Student: The target is a bacterial protein, annotated as a halobacterial output domain-containing protein.

Its sequence, possibly just one domain, is: MEPKFEKDVKYRLTREVDACVVDGQNCVLQNDIDLNAETVLTFVEANEDGFVFSNEEGTNYRLHADDIDAVEEA

The starting nanobody is: QVQLQESGGGLVQPGGSLRLSCAASGSDFSIFLQGWYRQTPGNQRELVATITGGGRIKYADSLKGRFTISRENAENTVYLQMNSLKPEDTAIYYCKYIFADSSGTLYEYWGQGTQVTVSS

Backbone model:
Amino acid sequence: MEPKFEKDVKYRLTREVDACVVDGQNCVLQNDIDLNAETVLTFVEANEDGFVFSNEEGTNYRLHADDIDAVEEA
Amino acid sequence: QVQLQESGGGLVQPGGSLRLSCAASGSDFSIFLQGWYRQTPGNQRELVATITGGGRIKYADSLKGRFTISRENAENTVYLQMNSLKPEDTAIYYCKYIFADSSGTLYEYWGQGTQVTVSS
């Protein structure tokens, strides 16, 4: 059985998705952030609220679970 | 080992109804997402409906109002109620489960597919 996403692996968005910025404790810092198609992010973890990716600057974005089909390996 | 068992497909006349079921066994992990997809020959699988672990529901725009996704938490079973069926709905329907383990790792499983045929 193989994980859907691997930690520290880069992924690419295939469409625009709505996200929020979260801290390391999954607390929302900023709402209603649109991430553009072709944005490259690194998988961090899934949690009860969605799945979290980071950018090169270390910003954590949490995506809605039902946007999982918009994420492909980069 | 996780096993997905799909049922409820078959032959139905236009305007009819079917209810698909997909039960998961063999997992103690939490449900992250359940969904239904469909595929016709020569085409990619397309989204029909999803429901997240928290209960958020999404439908393909073209199917909204005719299909309803639901689930029974106690049985790890997801349903797709299909009403007002049209010949265009003829496809193989697949269920998908995504589970999360305690460390936040996601695992994706697909059912074997069930044929739905809408024909007079």
């Amino acid at each position: 059985m193989e994980p859907k996403f691997e930690k520290d692996v880069k992924y690419r968005l295939t469409r625009e998705v709505d996200a929020c910025v979260v801290d390391g404790q999954n607390c929302v810092l900023q709402n209603d952030i649109d991430l553009n198609a072709e944005t490259v992010l690194t998988f961090v973890e899934a949690n009860e609220d969605g799945f979290v990716f980071s950018n090169e600057e270390g910003t954590n974005y949490r995506l809605h679970a039902d946007d999982i089909d918009a994420v492909e390996e980069a | 080992q996780v096993q997905l068992q799909e049922s409820g497909g078959g032959l139905v006349q236009p305007g009819g109804s079917l209810r698909l079921s997909c039960a998961a066994s063999g997992s103690d992990f939490s449900i992250f997402l359940q969904g239904w997809y469909r595929q016709t020959p020569g085409n990619q699988r397309e989204l029909v409906a999803t429901i997240t672990g928290g209960g958020r529901i999404k439908y393909a725009d073209s199917l909204k109002g005719r299909f309803t996704i639901s689930r029974e938490n106690a049985e790890n079973t997801v349903y797709l109620q299909m009403n007002s069926l049209k010949p265009e709905d003829t496809a193989i329907y697949y269920c998908k489960y995504i589970f999360a383990d305690s460390s936040g790792t996601l695992y994706e499983y697909w059912g074997q597919g069930t044929q739905v045929t809408v024909s007079s």

Where does it sit?

Tutor: On the target's N-terminal residues M1 to F5, a nonpolar patch around A46 and F51, and an acidic loop from A65 to D69. All structures and binding outcomes here are computed, not measured at the bench. Each mutant is built from and compared with the best design so far, the reference.

Student: True or false: T52→L would boost the binder's affinity.

Tutor: False; predicted affinity falls sharply. In CDR2, T52 rests against target A65 and D66. Leucine keeps A65 but trades D66 for D49. Binder L106 gains contacts, but binder Y37 loses its hydrogen bond to target D69, and F32 and L33 also lose contact with that loop. The extra bulk may shift the binder.

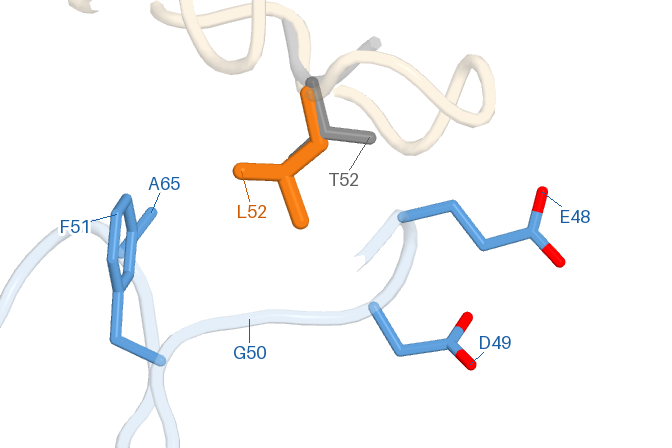
T52→L near target D49 and A65, with the old binder laid onto the new pose, the old side chain gray, the new one orange and target residues blue. Throughout, dashed lines are the polar contacts of just the one model drawn; the text follows the consensus of the predictions, so the two can differ.

Student: What would you expect from L106→Y with Y107→F?

Tutor: Expect much weaker binding, with no reliable pose. In CDR3, L106 lies against target F5 and A46 and forms a backbone hydrogen bond with K4, while Y107 covers target M1, E2 and P3. A ring at 106 may crowd its neighbors, or the hydroxyl at 107 may matter; the pair leaves that open.

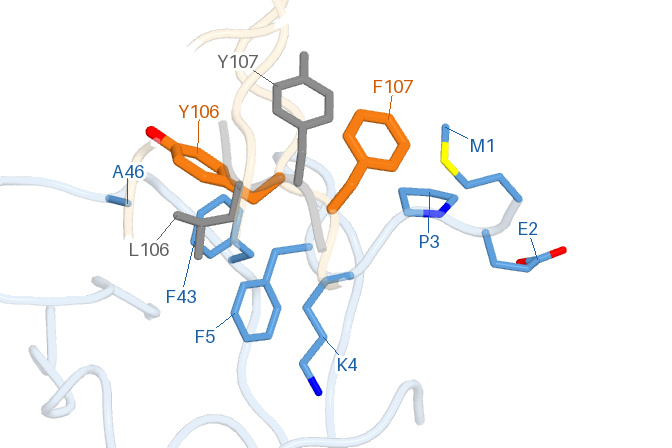
L106→Y and Y107→F beside target M1 to F5, F43 and A46.

Student: Is L106→Y with E108→D predicted to improve on the reference?

Tutor: No, it is a large step backward, and the binder's placement becomes uncertain. E108 in CDR3 forms a salt bridge with target K4. Aspartate keeps the charge but may be too short to reach, though the tyrosine could equally be responsible.

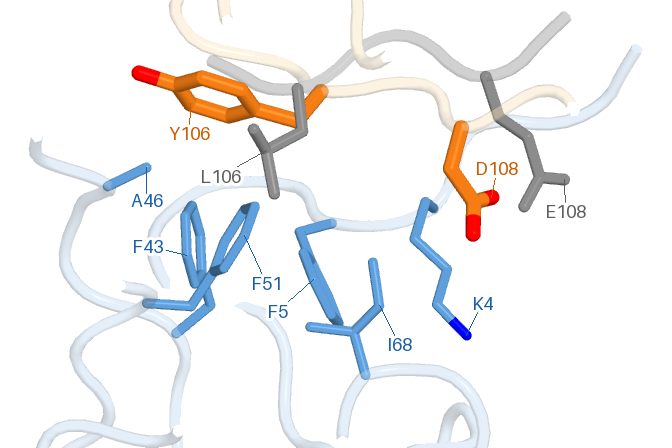
L106→Y and E108→D near target K4, F5 and F51.

Student: Should T52→D with L106→E be avoided?

Tutor: Yes, predicted binding drops steeply, and no dependable pose emerges. One swap puts a negative charge beside target D66, the other beside nonpolar F5 and A46. Repulsion and the cost of burying a charge are both plausible.

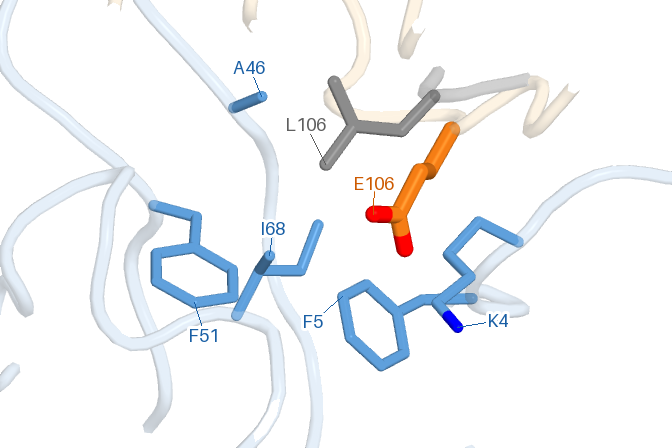
L106→E near target K4, F5 and A46, with the mutant laid onto the earlier design's pose.

Student: True or false: I98→L with G104→A would raise affinity.

Tutor: False; computed affinity is far lower, with the docking unresolved. In CDR3, I98 touches target I68, and G104 makes a backbone hydrogen bond with target A46. Leucine branches differently, and alanine restricts the backbone more than glycine, so either might spoil the fit.

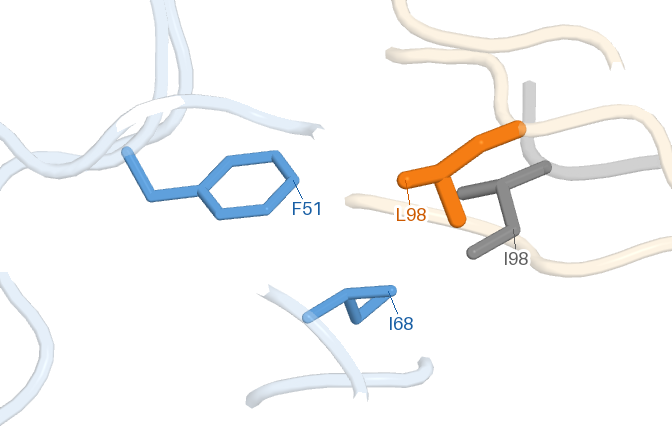
I98→L beside target F51 and I68.

Student: What would you expect from L33→Y?

Tutor: Expect far weaker binding. L33 in CDR1 sits against target D66, whereas the mutant cannot be placed with confidence. There is probably too little room for an aromatic ring against that loop.

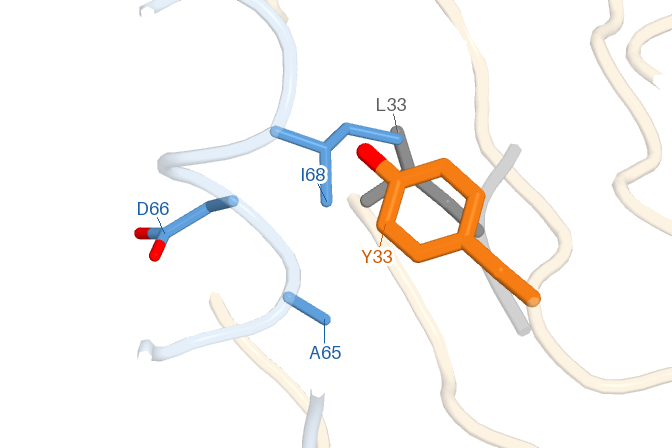
L33→Y beside target A65, D66 and I68.

Student: Is K58→R an improvement on the reference?

Tutor: No, a predicted step backward. At this CDR2 position, both residues form a salt bridge with target D67 and a hydrogen bond to the D66 backbone, and both lie near the positive R15. Binder L33 loses target D66 while binder L106 gains packing against K4, but these changes don't clearly explain the decline.

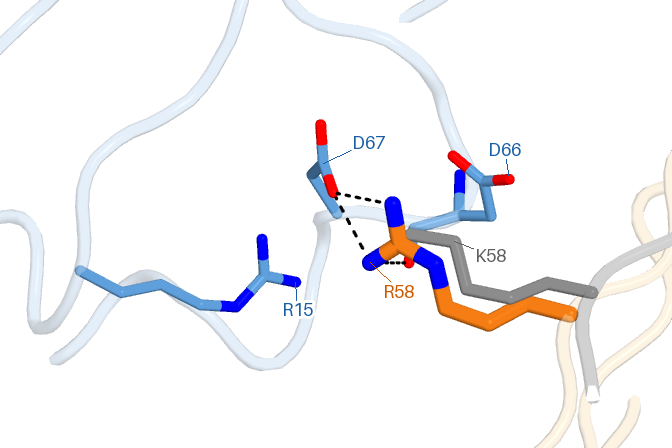
K58→R among target R15, D66 and D67.

Student: Should D28→S be avoided?

Tutor: No, it boosts predicted binding, and this mutant becomes the reference. Neither residue at this CDR1 position makes lasting contact with the target, though binder I98 now reaches target K4. Removing a negative charge may help against an acidic target, but direct contacts don't explain the gain.

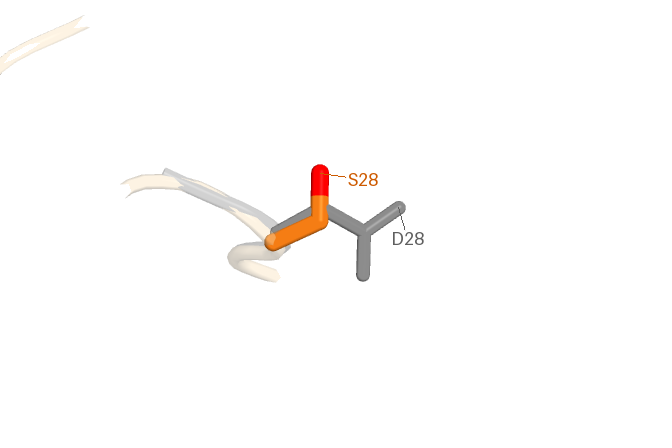
D28→S, with no target residue close enough to be drawn.

Student: True or false: adding F32→L would strengthen binding.

Tutor: False; modelled affinity goes down. The F32 ring in CDR1 spans target A46, G50, F51 and A65, while leucine reaches only F51. Nearby, binder L33 replaces T52 against target A65, and binder E108 comes close to the like-charged target D69. A broad, flat side chain seems to cover this patch better.

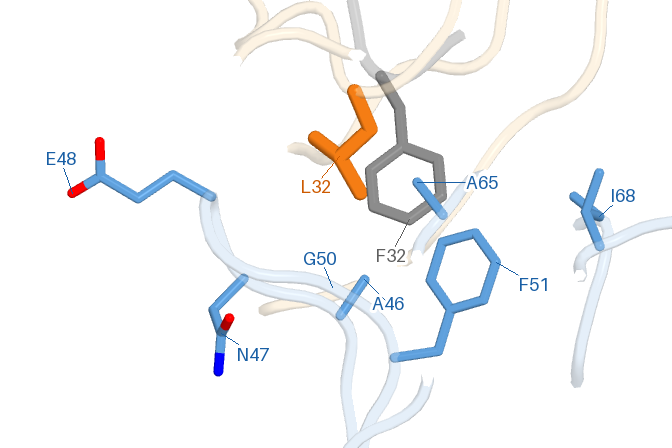
F32→L beside target A46, G50, F51 and A65.

Student: What would you expect from R56→K?

Tutor: Expect much weaker binding. R56 in CDR2 lies against target H64 and D66, with a hydrogen bond to the histidine and a salt bridge to the aspartate. Lysine retains only the salt bridge. Charge alone appears insufficient; arginine's flat guanidinium group probably supplies useful packing too.

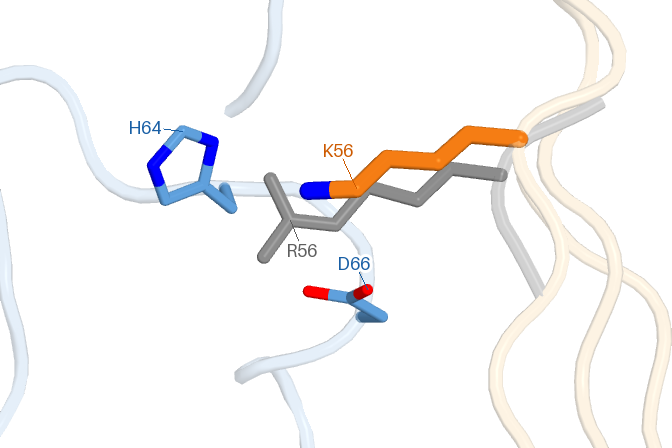
R56→K beside target H64 and D66.

Student: Does K58→R with L106→R improve on the reference?

Tutor: No, it is predicted to be far worse, without a trustworthy pose. Binder K58 pairs with target D67, and L106 now nestles against target F5, A46 and F51. K58→R alone was a smaller setback on the starting design, which suggests that a charge in that nonpolar patch adds harm.

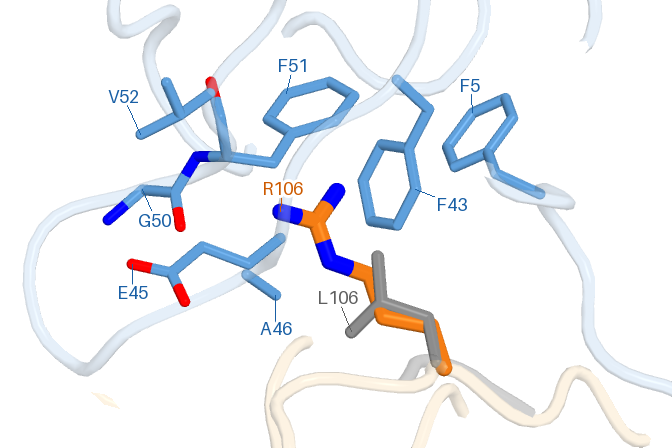
L106→R near target F5, A46 and F51, with the mutant laid onto the earlier design's pose.

Student: Should R56→K with L106→Q be avoided?

Tutor: Yes, computed binding drops a long way. R56→K alone already gives up target H64 and does badly, but it keeps a defined pose. With glutamine added, even that goes, hinting that target F5, A46 and F51 suit a neutral polar side chain poorly too.

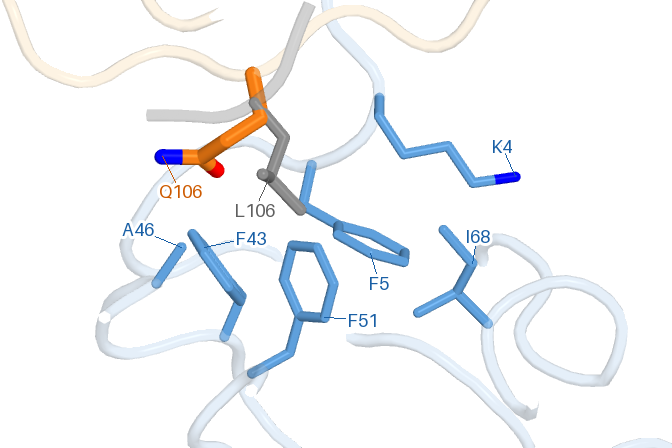
L106→Q near target K4, F5, A46 and F51.

Student: True or false: T52→H would increase affinity.

Tutor: False; predicted affinity plunges. Threonine fits against target A65 and D66, whereas histidine leaves the binder without a convincing placement. Taken with leucine, and less directly aspartate, this suggests a position suited to something small and uncharged.

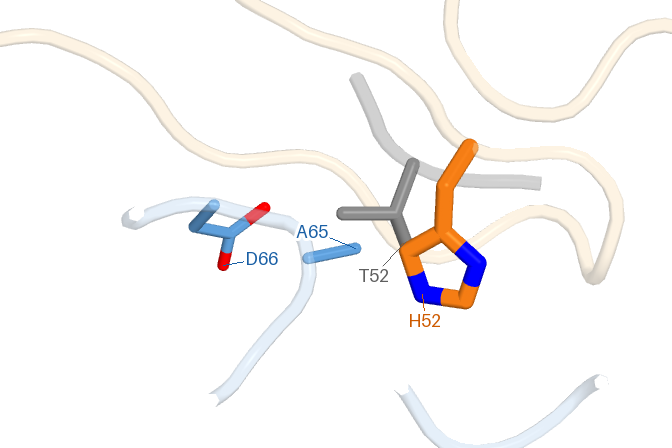
T52→H beside target A65 and D66.

Student: What would you expect from G54→N with I98→V?

Tutor: Expect stronger binding; both swaps join D28→S in the reference. In CDR2, G54 has no stable target contact, and asparagine only grazes target E48. The smaller V98 keeps target I68 but lets go of K4, and binder R56 loses its hydrogen bond to target H64, so neither lost contact seems essential. The contacts don't account for the gain, and neither swap can be credited alone.

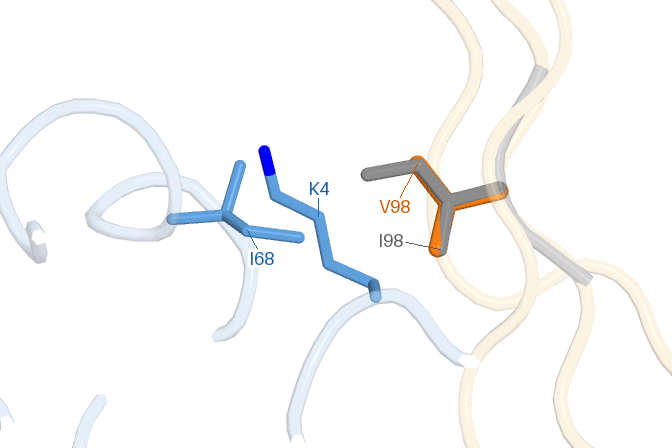
I98→V near target K4 and I68.

Student: Is F32→L an improvement on this new reference?

Tutor: No, it is again a predicted step backward. Leucine keeps target F51 but gives up A46, G50 and A65. Binder L33 picks up target A65 and binder L106 leans on target K4, apparently without making up for the ring.

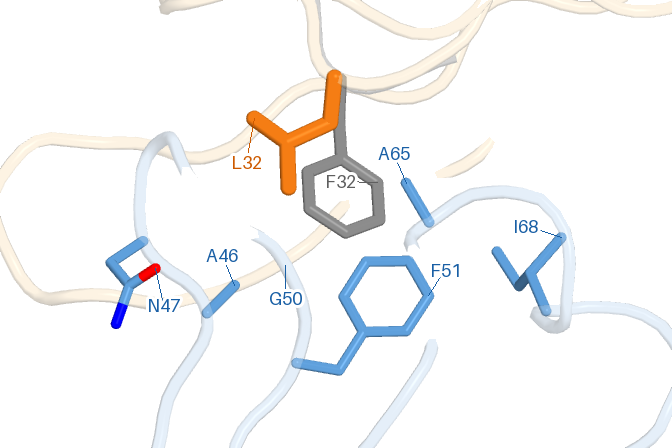
F32→L near target A46, G50, F51 and A65.

Student: Should Y107→Q be avoided?

Tutor: Yes, modelled binding falls heavily, and the pose becomes unreliable. Binder Y107 lies along target M1, E2 and P3. Aromatic rings often stack well against proline, and flexible, polar glutamine probably cannot offer the same surface.

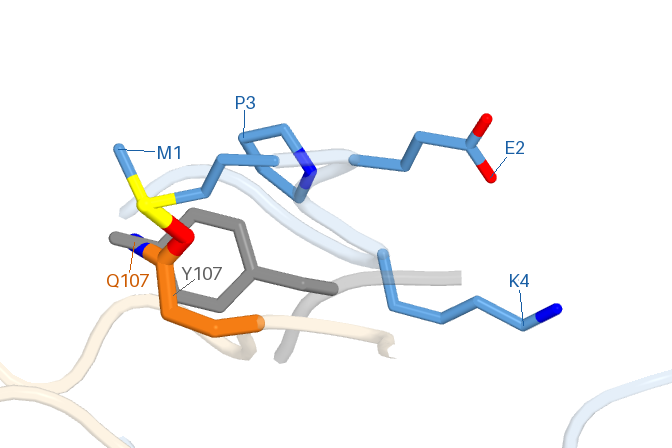
Y107→Q beside target M1, E2, P3 and K4.

Student: Which design is best overall?

Tutor: The one carrying D28→S, G54→N and I98→V. It is predicted to bind far better than the start, with a confidently modelled interface.

Its sequence is: QVQLQESGGGLVQPGGSLRLSCAASGSSFSIFLQGWYRQTPGNQRELVATITGNGRIKYADSLKGRFTISRENAENTVYLQMNSLKPEDTAIYYCKYVFADSSGTLYEYWGQGTQVTVSS

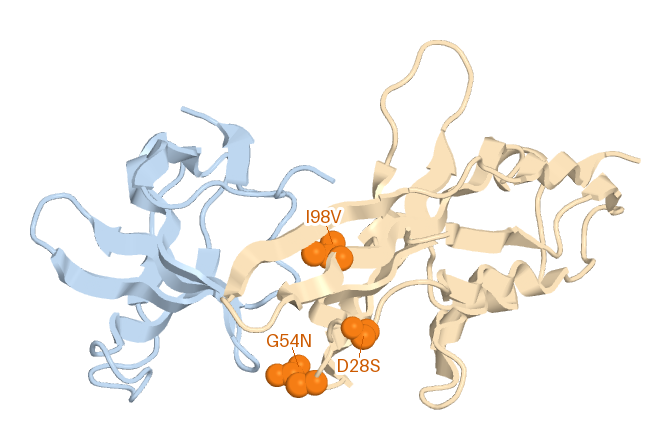
The whole final complex, with the target pale blue, the binder pale orange and the side chains that differ from the start as orange spheres.

Student: So what does this target want from a binder?

Tutor: The predictions favor well-fitted nonpolar packing beside positive charges. On the binder, that means phenylalanine at 32 and leucine at 106 over target A46 and F51, and tyrosine at 107 along the target's N-terminus, although L106 is only ever swapped alongside another residue. Backbone hydrogen bonds from G104 and L106, and the E108 salt bridge to target K4, complete that side.

At the target's acidic loop, they favor binder R56 against D66 and K58 against D67, with compact T52 and aliphatic L33 alongside. Binder K96 and framework Y37 engage target D69, but neither is varied. Serine at 28 is preferred to aspartate, and N54 with V98 is favored as a pair.

They argue against extra bulk at 33 or 52, polar or charged side chains at 106, and removing the rings at 32 or 107. Even exchanging lysine and arginine at 56 or 58 weakens predicted binding, so shape seems to matter as well as charge.